# Designing a minibinder against a Chryseobacterium CdiI protein

The target is a CdiI immunity protein domain-containing protein from Chryseobacterium.

Target sequence: METQITEVNRIIDTYLNFEFLSAIDEGQYKETVIEFFKNMDQLKARGLDKNDEFIRFINEIYYDRSEKFEEHPVYEERIQTVFSEITEYCSPPYFWTTPLEVYLKNKWGLLVNDDI

Starting binder: MSEQDLRDIWVQLRFIIVMMKKMAKEGASIDDAIGKARKDLDDALDFMKDKLSDEDYEILEKKLNELKENLEKYDSIDDIADAVKETLEEILSQ

Computed backbone of the complex, before any changes:
Amino acid sequence: METQITEVNRIIDTYLNFEFLSAIDEGQYKETVIEFFKNMDQLKARGLDKNDEFIRFINEIYYDRSEKFEEHPVYEERIQTVFSEITEYCSPPYFWTTPLEVYLKNKWGLLVNDDI
Amino acid sequence: MSEQDLRDIWVQLRFIIVMMKKMAKEGASIDDAIGKARKDLDDALDFMKDKLSDEDYEILEKKLNELKENLEKYDSIDDIADAVKETLEEILSQ
């Protein structure tokens, strides 16, 4: 299986699953955001884009997970924030049209360079 | 409308509701919230246009345009979020 949607699903399951994303503190969440977008950027470089098939796939996952939201508002906020970025229900800068390091710095205040 | 179409509409309007609530918590201006809501409602319509029959799209378009026309009448961002939620419930009850 080499479809990019399957790889997106794997990345979401790894970094944005309920048990992990609802349990981590804010520092760990910021690190998770970096790793999530690093993985998505690799797919972006290989031709993944924000087309209708992708958006419908994200909608399906969001809808399926929405039963958790009522009792888990931190999970809801975190998943909604990330999903709004990859579907572009968000303000600029946009993940899909911005180099990764610039996107993370300007949208999230996050640095991927850890030379220090 | 198909069940998948209703799910898509639900998710897209839910994104708007949650963003409005976030903007309210962060003290955003109501003018910024109105502009954001208007853009996101237009994006939802654009996404759904080629997925709905002409008749279903006309229903959605009418509901979302009525919401857009009323945005400037709301006194708070939380009222905008409530209006989006009410519009969503009306669409789902069709």

Every structure and outcome here is a computed prediction, with no laboratory measurement behind it.

## Mutant 1

Problem: Binder Asp8 forms a salt bridge with target Arg56 and a hydrogen bond with Asn59. Binder Met19 grazes target Tyr89, and binder Phe47 rests on target Asp52 and Ile55. What do D8L, M19Q and F47S do?

Solution: Predicted affinity decreases sharply, and no reliable pose emerges. Leucine cannot pair with arginine and serine offers little packing surface, so either could contribute.

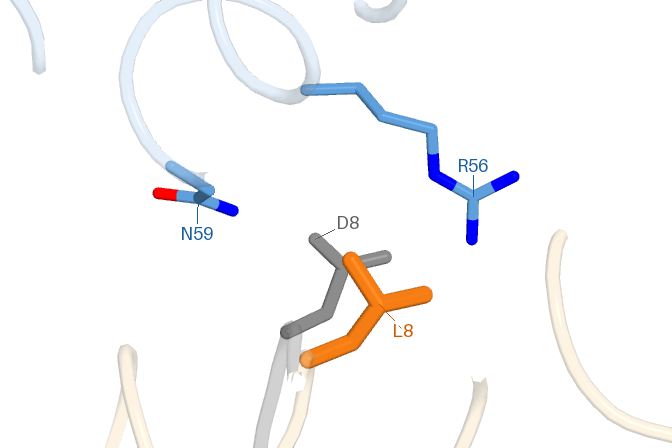
D8L, overlaid on the parent's pose near Arg56 and Asn59, with the old side chain gray, the new one orange and target residues blue. Each close-up shows one of several predicted models, with close polar atoms joined by dashes; the text follows the consensus of the predictions, so the two can differ.

## Mutant 2

Problem: Binder Trp10 lies against target Tyr62, Tyr63 and Ser66, and binder Phe15 against target Tyr62, Gln80, Phe83 and Tyr89. What follows from W10Y and F15M, with M19H beside target Tyr89?

Solution: The modelled interface deteriorates greatly. Without a trustworthy pose, the contacts cannot say which change matters.

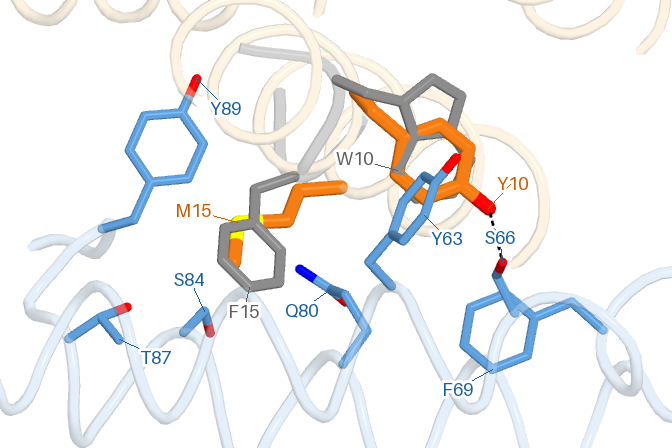
F15M and W10Y with target Tyr63, Ser66, Gln80 and Tyr89.

## Mutant 3

Problem: Binder Arg14 touches target Tyr62 and pairs with Glu76, while binder Asp40 meets target Tyr89. How do R14Q and D40E fare with F47Y, over target Asp52 and Ile55?

Solution: Predicted affinity decreases. The new Glu40 and Tyr47 keep their partners, but neutral Gln14 loses the salt bridge, a plausible cost. Binder Gln4, Arg7 and Asp8 also lose interactions.

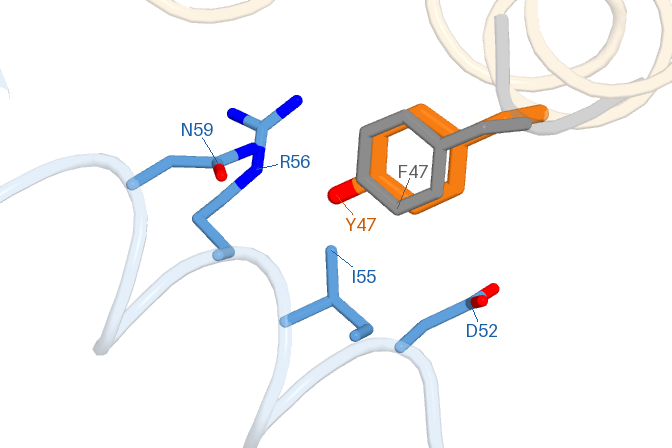
F47Y with target Asp52, Ile55 and Arg56.

## Mutant 4

Problem: D8L replaces the partner of target Arg56 and Asn59, F15Y adds a hydroxyl near target Phe83, and D43R alters a helix 2 residue skimming target Tyr89. What happens?

Solution: The modelled interface deteriorates. Binder Tyr15 gains a backbone hydrogen bond with target Gln80 but leaves Phe83, and binder Arg43 packs against target Tyr89. Leu8 merely touches target Asn59, and both binder salt bridges to Arg56 disappear, probably outweighing the gains.

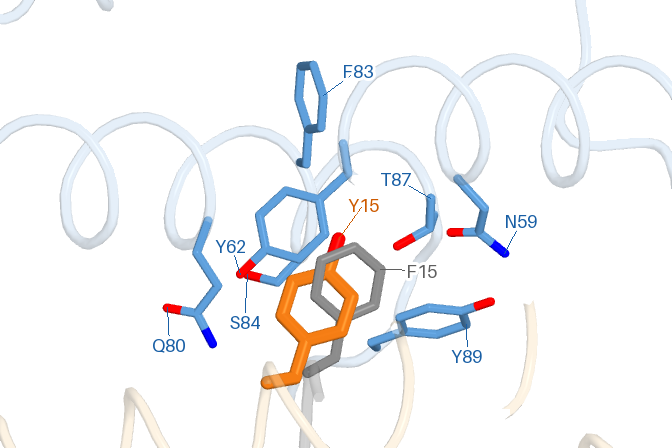
F15Y with target Tyr62, Gln80, Phe83 and Tyr89.

## Mutant 5

Problem: Binder Arg7 pairs with target Glu60 and leans on Tyr63, Trp10 covers target Tyr62, Tyr63 and Ser66, and binder Lys39 brushes target Glu88 and Tyr94. What about R7Y, W10F and K39P?

Solution: Predicted affinity decreases. Binder Phe10 keeps the same neighbours, Tyr7 packs without a salt bridge, and Pro39 has no stable contact. Both the missing charge and a proline within helix 2 are suspects.

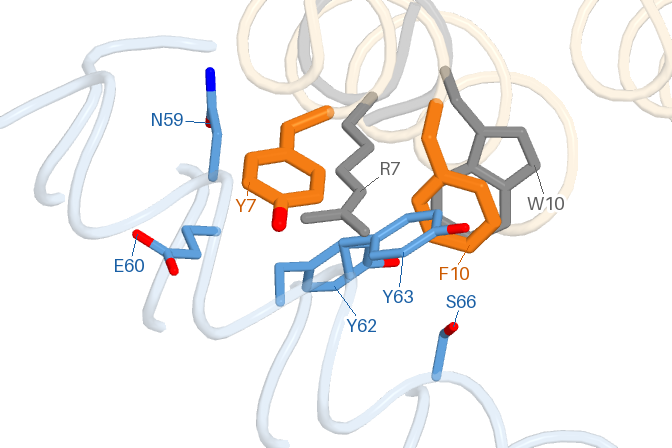
W10F and R7Y with target Glu60, Tyr62, Tyr63 and Ser66.

## Mutant 6

Problem: D8E lengthens the acid facing target Arg56 and Asn59. How does it do alongside F15Y, by target Phe83, and D43G, by target Tyr89?

Solution: The modelled interface deteriorates. Binder Glu8 keeps the salt bridge but not the hydrogen bond, and Gly43 loses touch. Tyr15 reaches target Ser84 but again leaves Phe83, suggesting that its hydroxyl fits poorly.

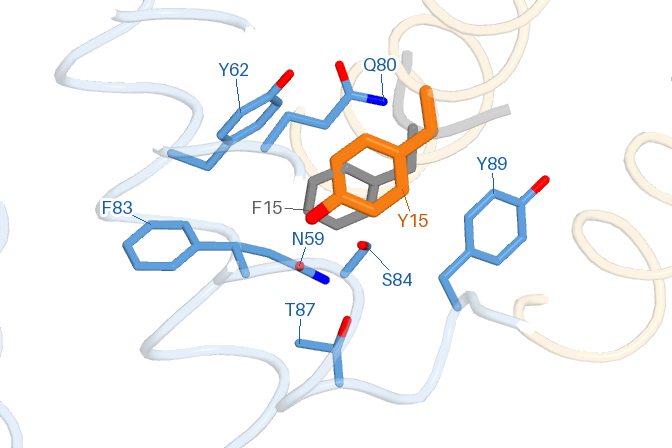
F15Y with target Tyr62, Phe83, Ser84 and Tyr89.

## Mutant 7

Problem: Binder Met19, on helix 1, only grazes target Tyr89, while Asp40, on helix 2, packs against it. What do M19K and D40N bring?

Solution: Predicted affinity increases greatly, and this mutant becomes the parent. Binder Lys19 hydrogen-bonds to the backbone of target Tyr89, while Asn40 eases away. Elsewhere, binder Gln4 hydrogen-bonds to target Arg56, Trp10 reaches target Phe69, and Lys25 pairs with target Glu77. Adding a positive charge and removing a negative one may suit this acidic target, though neither change is tested alone.

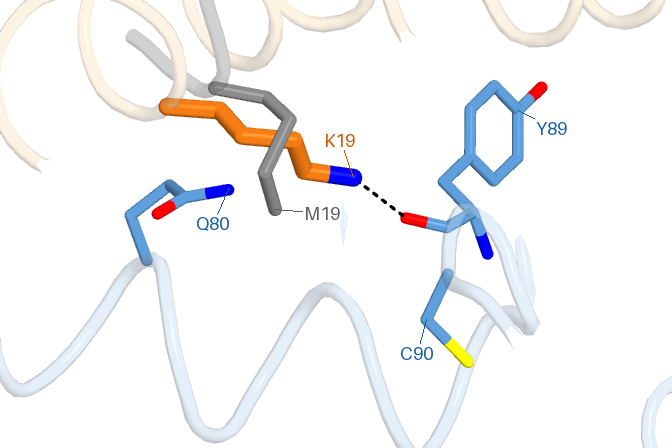
M19K with target Gln80, Tyr89 and Cys90.

## Mutant 8

Problem: Binder Trp10 now spans target Tyr62, Tyr63, Ser66 and Phe69. Binder Gln12 hydrogen-bonds to target Tyr89, and binder Lys36 to target Ser91. What do W10Y, Q12M and K36Q do?

Solution: Predicted affinity is essentially unchanged, so the parent stays. Binder Tyr10 keeps only target Tyr63 and Ser66, and Met12 packs against target Tyr89. The hydrogen bonds from binder positions 12, 19 and 36 vanish, so none seems indispensable.

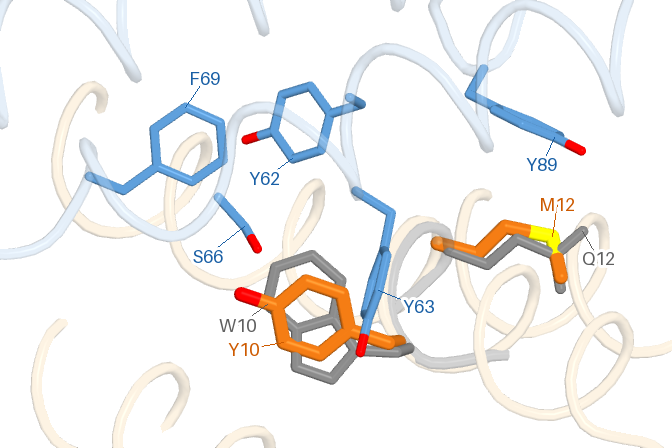
W10Y and Q12M with target Tyr62, Tyr63, Phe69 and Tyr89.

## Mutant 9

Problem: Binder Val11 nestles among target Asn59, Tyr62 and Tyr63, and binder Lys22 lies against target Glu77. How do V11A and K22Q fare?

Solution: The modelled interface deteriorates severely. Ala11 reaches only target Asn59, Gln22 scarcely meets target Glu77, and binder Gln4 and Lys19 lose their hydrogen bonds. Alanine probably leaves a gap beside the tyrosines.

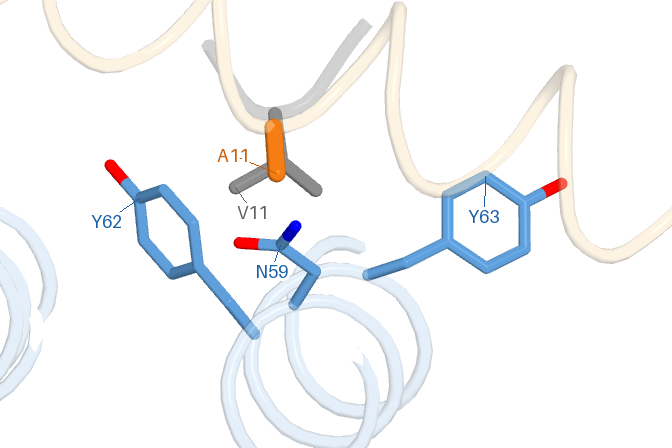
V11A with target Asn59, Tyr62 and Tyr63.

## Mutant 10

Problem: What if V11A, by the same target tyrosines, comes instead with K36Q, replacing the partner of target Ser91?

Solution: Predicted affinity again decreases steeply. Ala11 misses both rings and Gln36 barely reaches the target, although binder Lys22 gains a hydrogen bond to target Thr81. Since K36Q was tolerated in mutant 8, V11A is the likely cause.

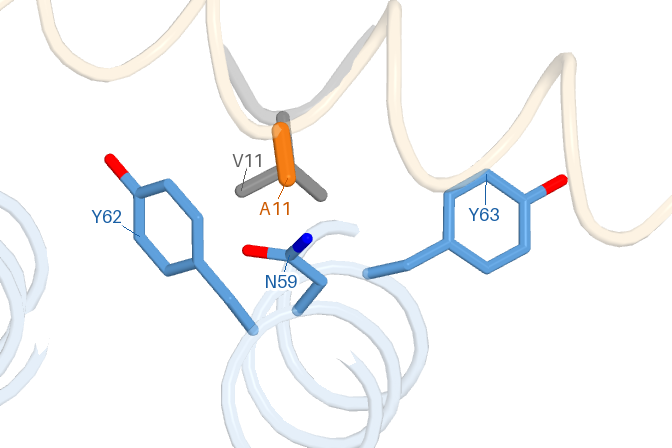
V11A beside target Asn59, Tyr62 and Tyr63.

## Mutant 11

Problem: R7K swaps the base facing target Glu60 and Tyr63, W10Y shrinks the ring spanning target Tyr62 to Phe69, and A44T alters a helix 2 residue grazing target Tyr89. What results?

Solution: The modelled interface holds about level, and the parent is retained. Binder Lys7 preserves arginine's contacts, presumably because it preserves the charge. Tyr10 again covers less, while Thr44 hydrogen-bonds to target Tyr89 with no net benefit.

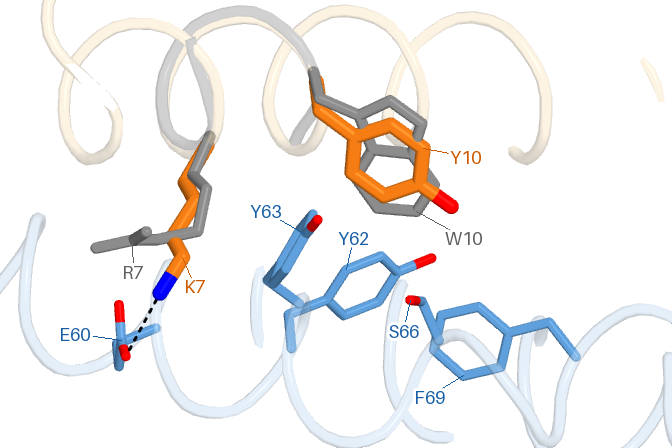
W10Y and R7K with target Glu60, Tyr62, Tyr63 and Phe69.

## Mutant 12

Problem: W10F puts a smaller nonpolar ring against target Tyr62, Tyr63, Ser66 and Phe69, and K22M removes the charge beside target Glu77. What is the effect?

Solution: Predicted affinity decreases greatly. Binder Phe10 keeps target Tyr63 and Ser66, Met22 only brushes target Gln80 and Thr81, and Val11 slips off target Tyr63. The tolerated Tyr10 had the same partners as Phe10, which casts suspicion on K22M without clearing W10F.

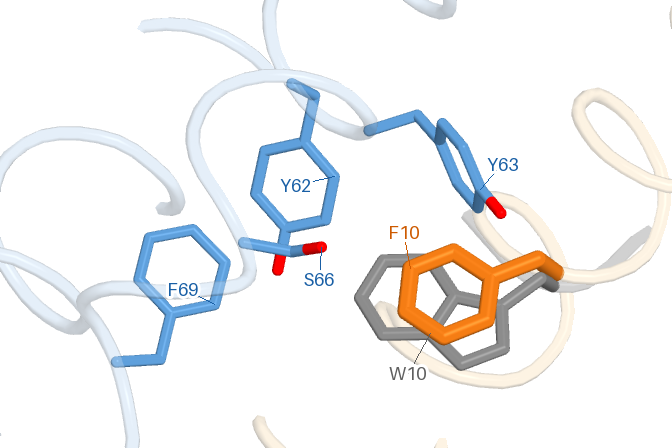
W10F with target Tyr62, Tyr63, Ser66 and Phe69.

## Mutant 13

Problem: Binder Val18 sits against target Glu76 and Gln80, Lys25 pairs with target Glu77, and Phe47 covers target Asp52, Ile55 and Arg56. What do V18Y, K25L and F47Y do?

Solution: The modelled interface deteriorates badly, and the binder shifts. Tyr18 hydrogen-bonds to target Thr81, but Leu25 disengages, Tyr47 keeps only target Ile55, and binder Asp5 loses its salt bridge. The bulk at position 18 may displace helix 1.

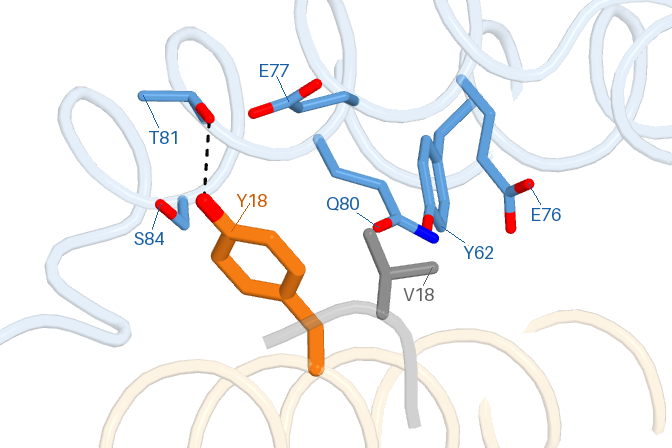
V18Y with target Glu76, Gln80 and Thr81.

## Mutant 14

Problem: Binder Asp5 and Asp8 both pair with target Arg56, and Lys22 meets target Glu77. What follows from D5N, D8N and K22F?

Solution: Predicted affinity decreases drastically, with no dependable pose. Asparagine keeps roughly aspartate's shape, which suggests that charge matters here, although K22F may share responsibility.

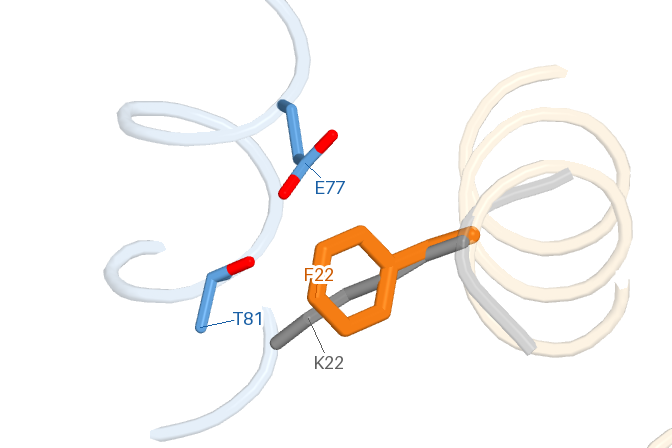
K22F, overlaid on the parent's pose, near target Glu77 and Thr81.

## Mutant 15

Problem: Binder Val11 sits by target Asn59, Tyr62 and Tyr63. In a binder loop, Asp50 lies near the like-charged target Asp52, while Lys51 pairs with that acid and touches target Arg56. What about V11F, D50Y and K51F?

Solution: The modelled interface deteriorates greatly, leaving no credible pose. Phenylalanine may overfill the space at position 11, and any relief from removing Asp50's repulsion is hidden.

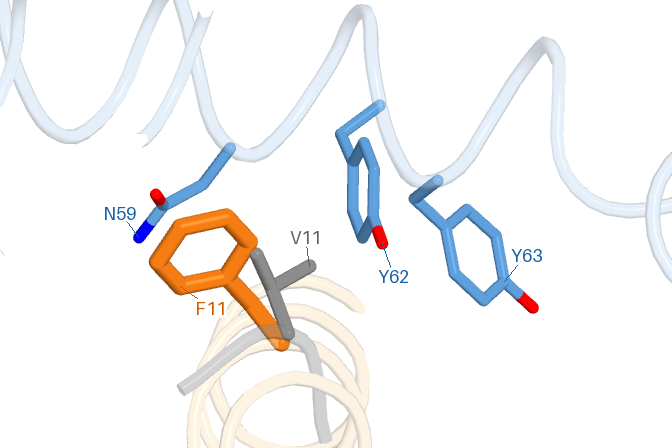
V11F with target Asn59, Tyr62 and Tyr63.

## Mutant 16

Problem: K25E reverses the charge facing target Glu77, and K51F removes the one facing target Asp52. How do they fare with F15Y, next to target Phe83?

Solution: Predicted affinity decreases. Binder Glu25 makes no lasting contact, Phe51 packs without a salt bridge, and Tyr15 leaves target Phe83. Each could contribute, but the milder outcome points to V11F or D50Y in mutant 15.

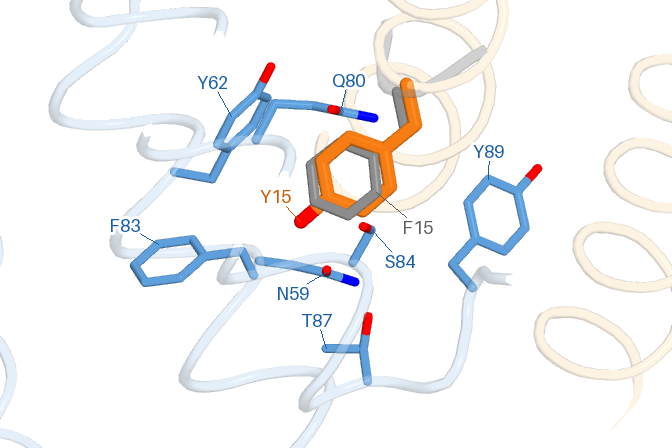
F15Y among target Tyr62, Gln80, Phe83 and Ser84.

## Mutant 17

Problem: D5S and K25Y replace the salt-bridge partners of target Arg56 and Glu77. What happens when F15Y, near target Phe83 and Ser84, joins them?

Solution: The modelled interface deteriorates sharply. Binder Ser5 hardly reaches target Arg56, Tyr25 finds no steady partner, and Tyr15 loses target Phe83 and Ser84. Binder Val11 and Val18 lose packing too, suggesting a loosening along helix 1.

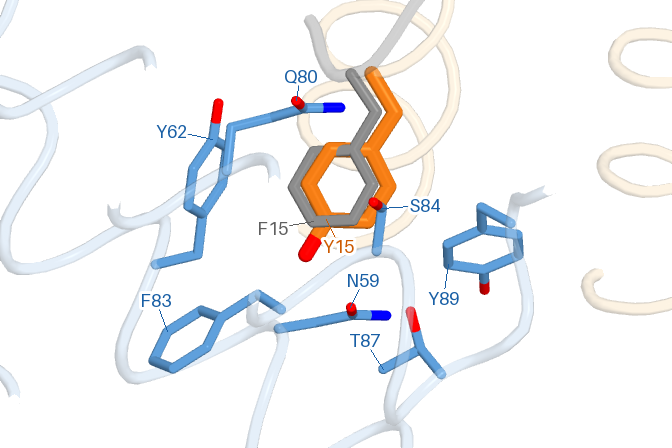
F15Y beside target Gln80, Phe83, Ser84 and Tyr89.

## Mutant 18

Problem: Binder Gln4 hydrogen-bonds to target Arg56, Val18 packs against target Glu76 and Gln80, and binder Glu66, on helix 3, has no steady contact. What do Q4L, V18T and E66K do?

Solution: Predicted affinity decreases greatly. Leu4 leaves the target, Thr18 hydrogen-bonds to target Glu76, and Lys66 stays uninvolved. Gln4's hydrogen bond also vanished in mutant 11 without harm, so the contacts explain this large drop poorly.

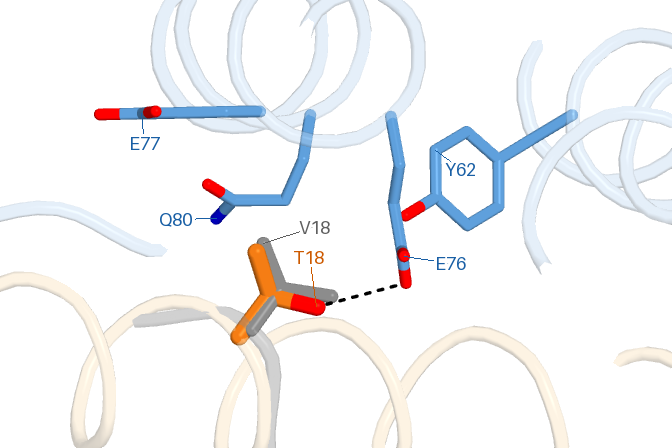
V18T with target Glu76 and Gln80.

## Mutant 19

Problem: Binder Arg7 pairs with target Glu60, Gln12 hydrogen-bonds to target Tyr89, and Phe15 sits among target Tyr62, Gln80, Phe83, Ser84 and Tyr89. What results from R7K, Q12M and F15M?

Solution: The modelled interface improves, and all three changes are kept. Lys7 retains the salt bridge, Met12 packs against target Tyr89, and Met15 keeps all of phenylalanine's neighbours. Flexible methionine may fit this pocket better. R7K and Q12M appeared in neutral mutants, which hints at F15M, but F15M was also in mutant 2, so the credit belongs to the combination.

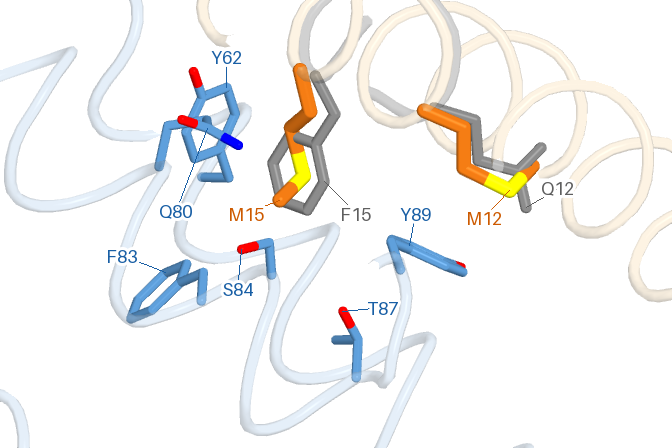
F15M and Q12M with target Tyr62, Gln80, Phe83 and Tyr89.

## What the target wants

Mutant 19 is the best design overall. It carries R7K, Q12M, F15M, M19K and D40N, and its confidently modelled interface is greatly improved over the start.

Final binder: MSEQDLKDIWVMLRMIIVKMKKMAKEGASIDDAIGKARKNLDDALDFMKDKLSDEDYEILEKKLNELKENLEKYDSIDDIADAVKETLEEILSQ

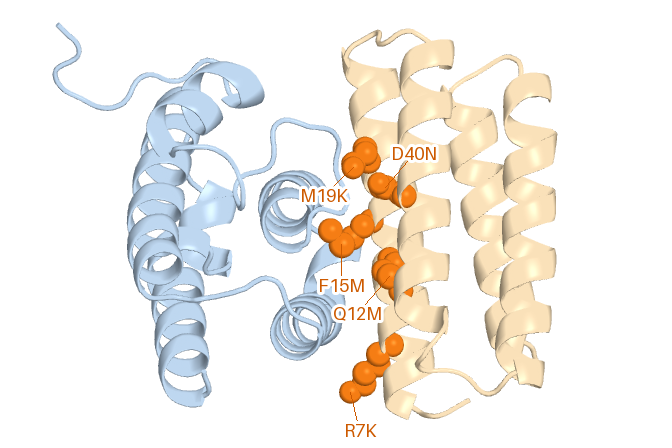
The final complex, with the target pale blue, the binder pale orange and the changed side chains as orange spheres.

The predictions favor a binder whose first helix carries a nonpolar centre. Valine at position 11 suits target Tyr62 and Tyr63, and methionine or phenylalanine at 15 reaches target Phe83. Position 10 takes tryptophan or tyrosine, position 12 accepts methionine or glutamine against target Tyr89, and position 18 does best in these mutants as valine.

Around that centre, the predictions favor complementary charges: binder Asp5 and Asp8 for target Arg56, a base at binder position 7 for target Glu60, and binder Arg14, Lys22 and Lys25 for target Glu76 and Glu77. Binder Lys19 with Asn40 suits the region by target Tyr89, while binder Phe47 and Lys51 cover target Asp52.

They disfavor shrinking or enlarging binder Val11, placing tyrosine at 15, and giving up salt bridges for extra packing. Because every mutant combines changes, these preferences remain inferences, with the clearest evidence against alanine at position 11.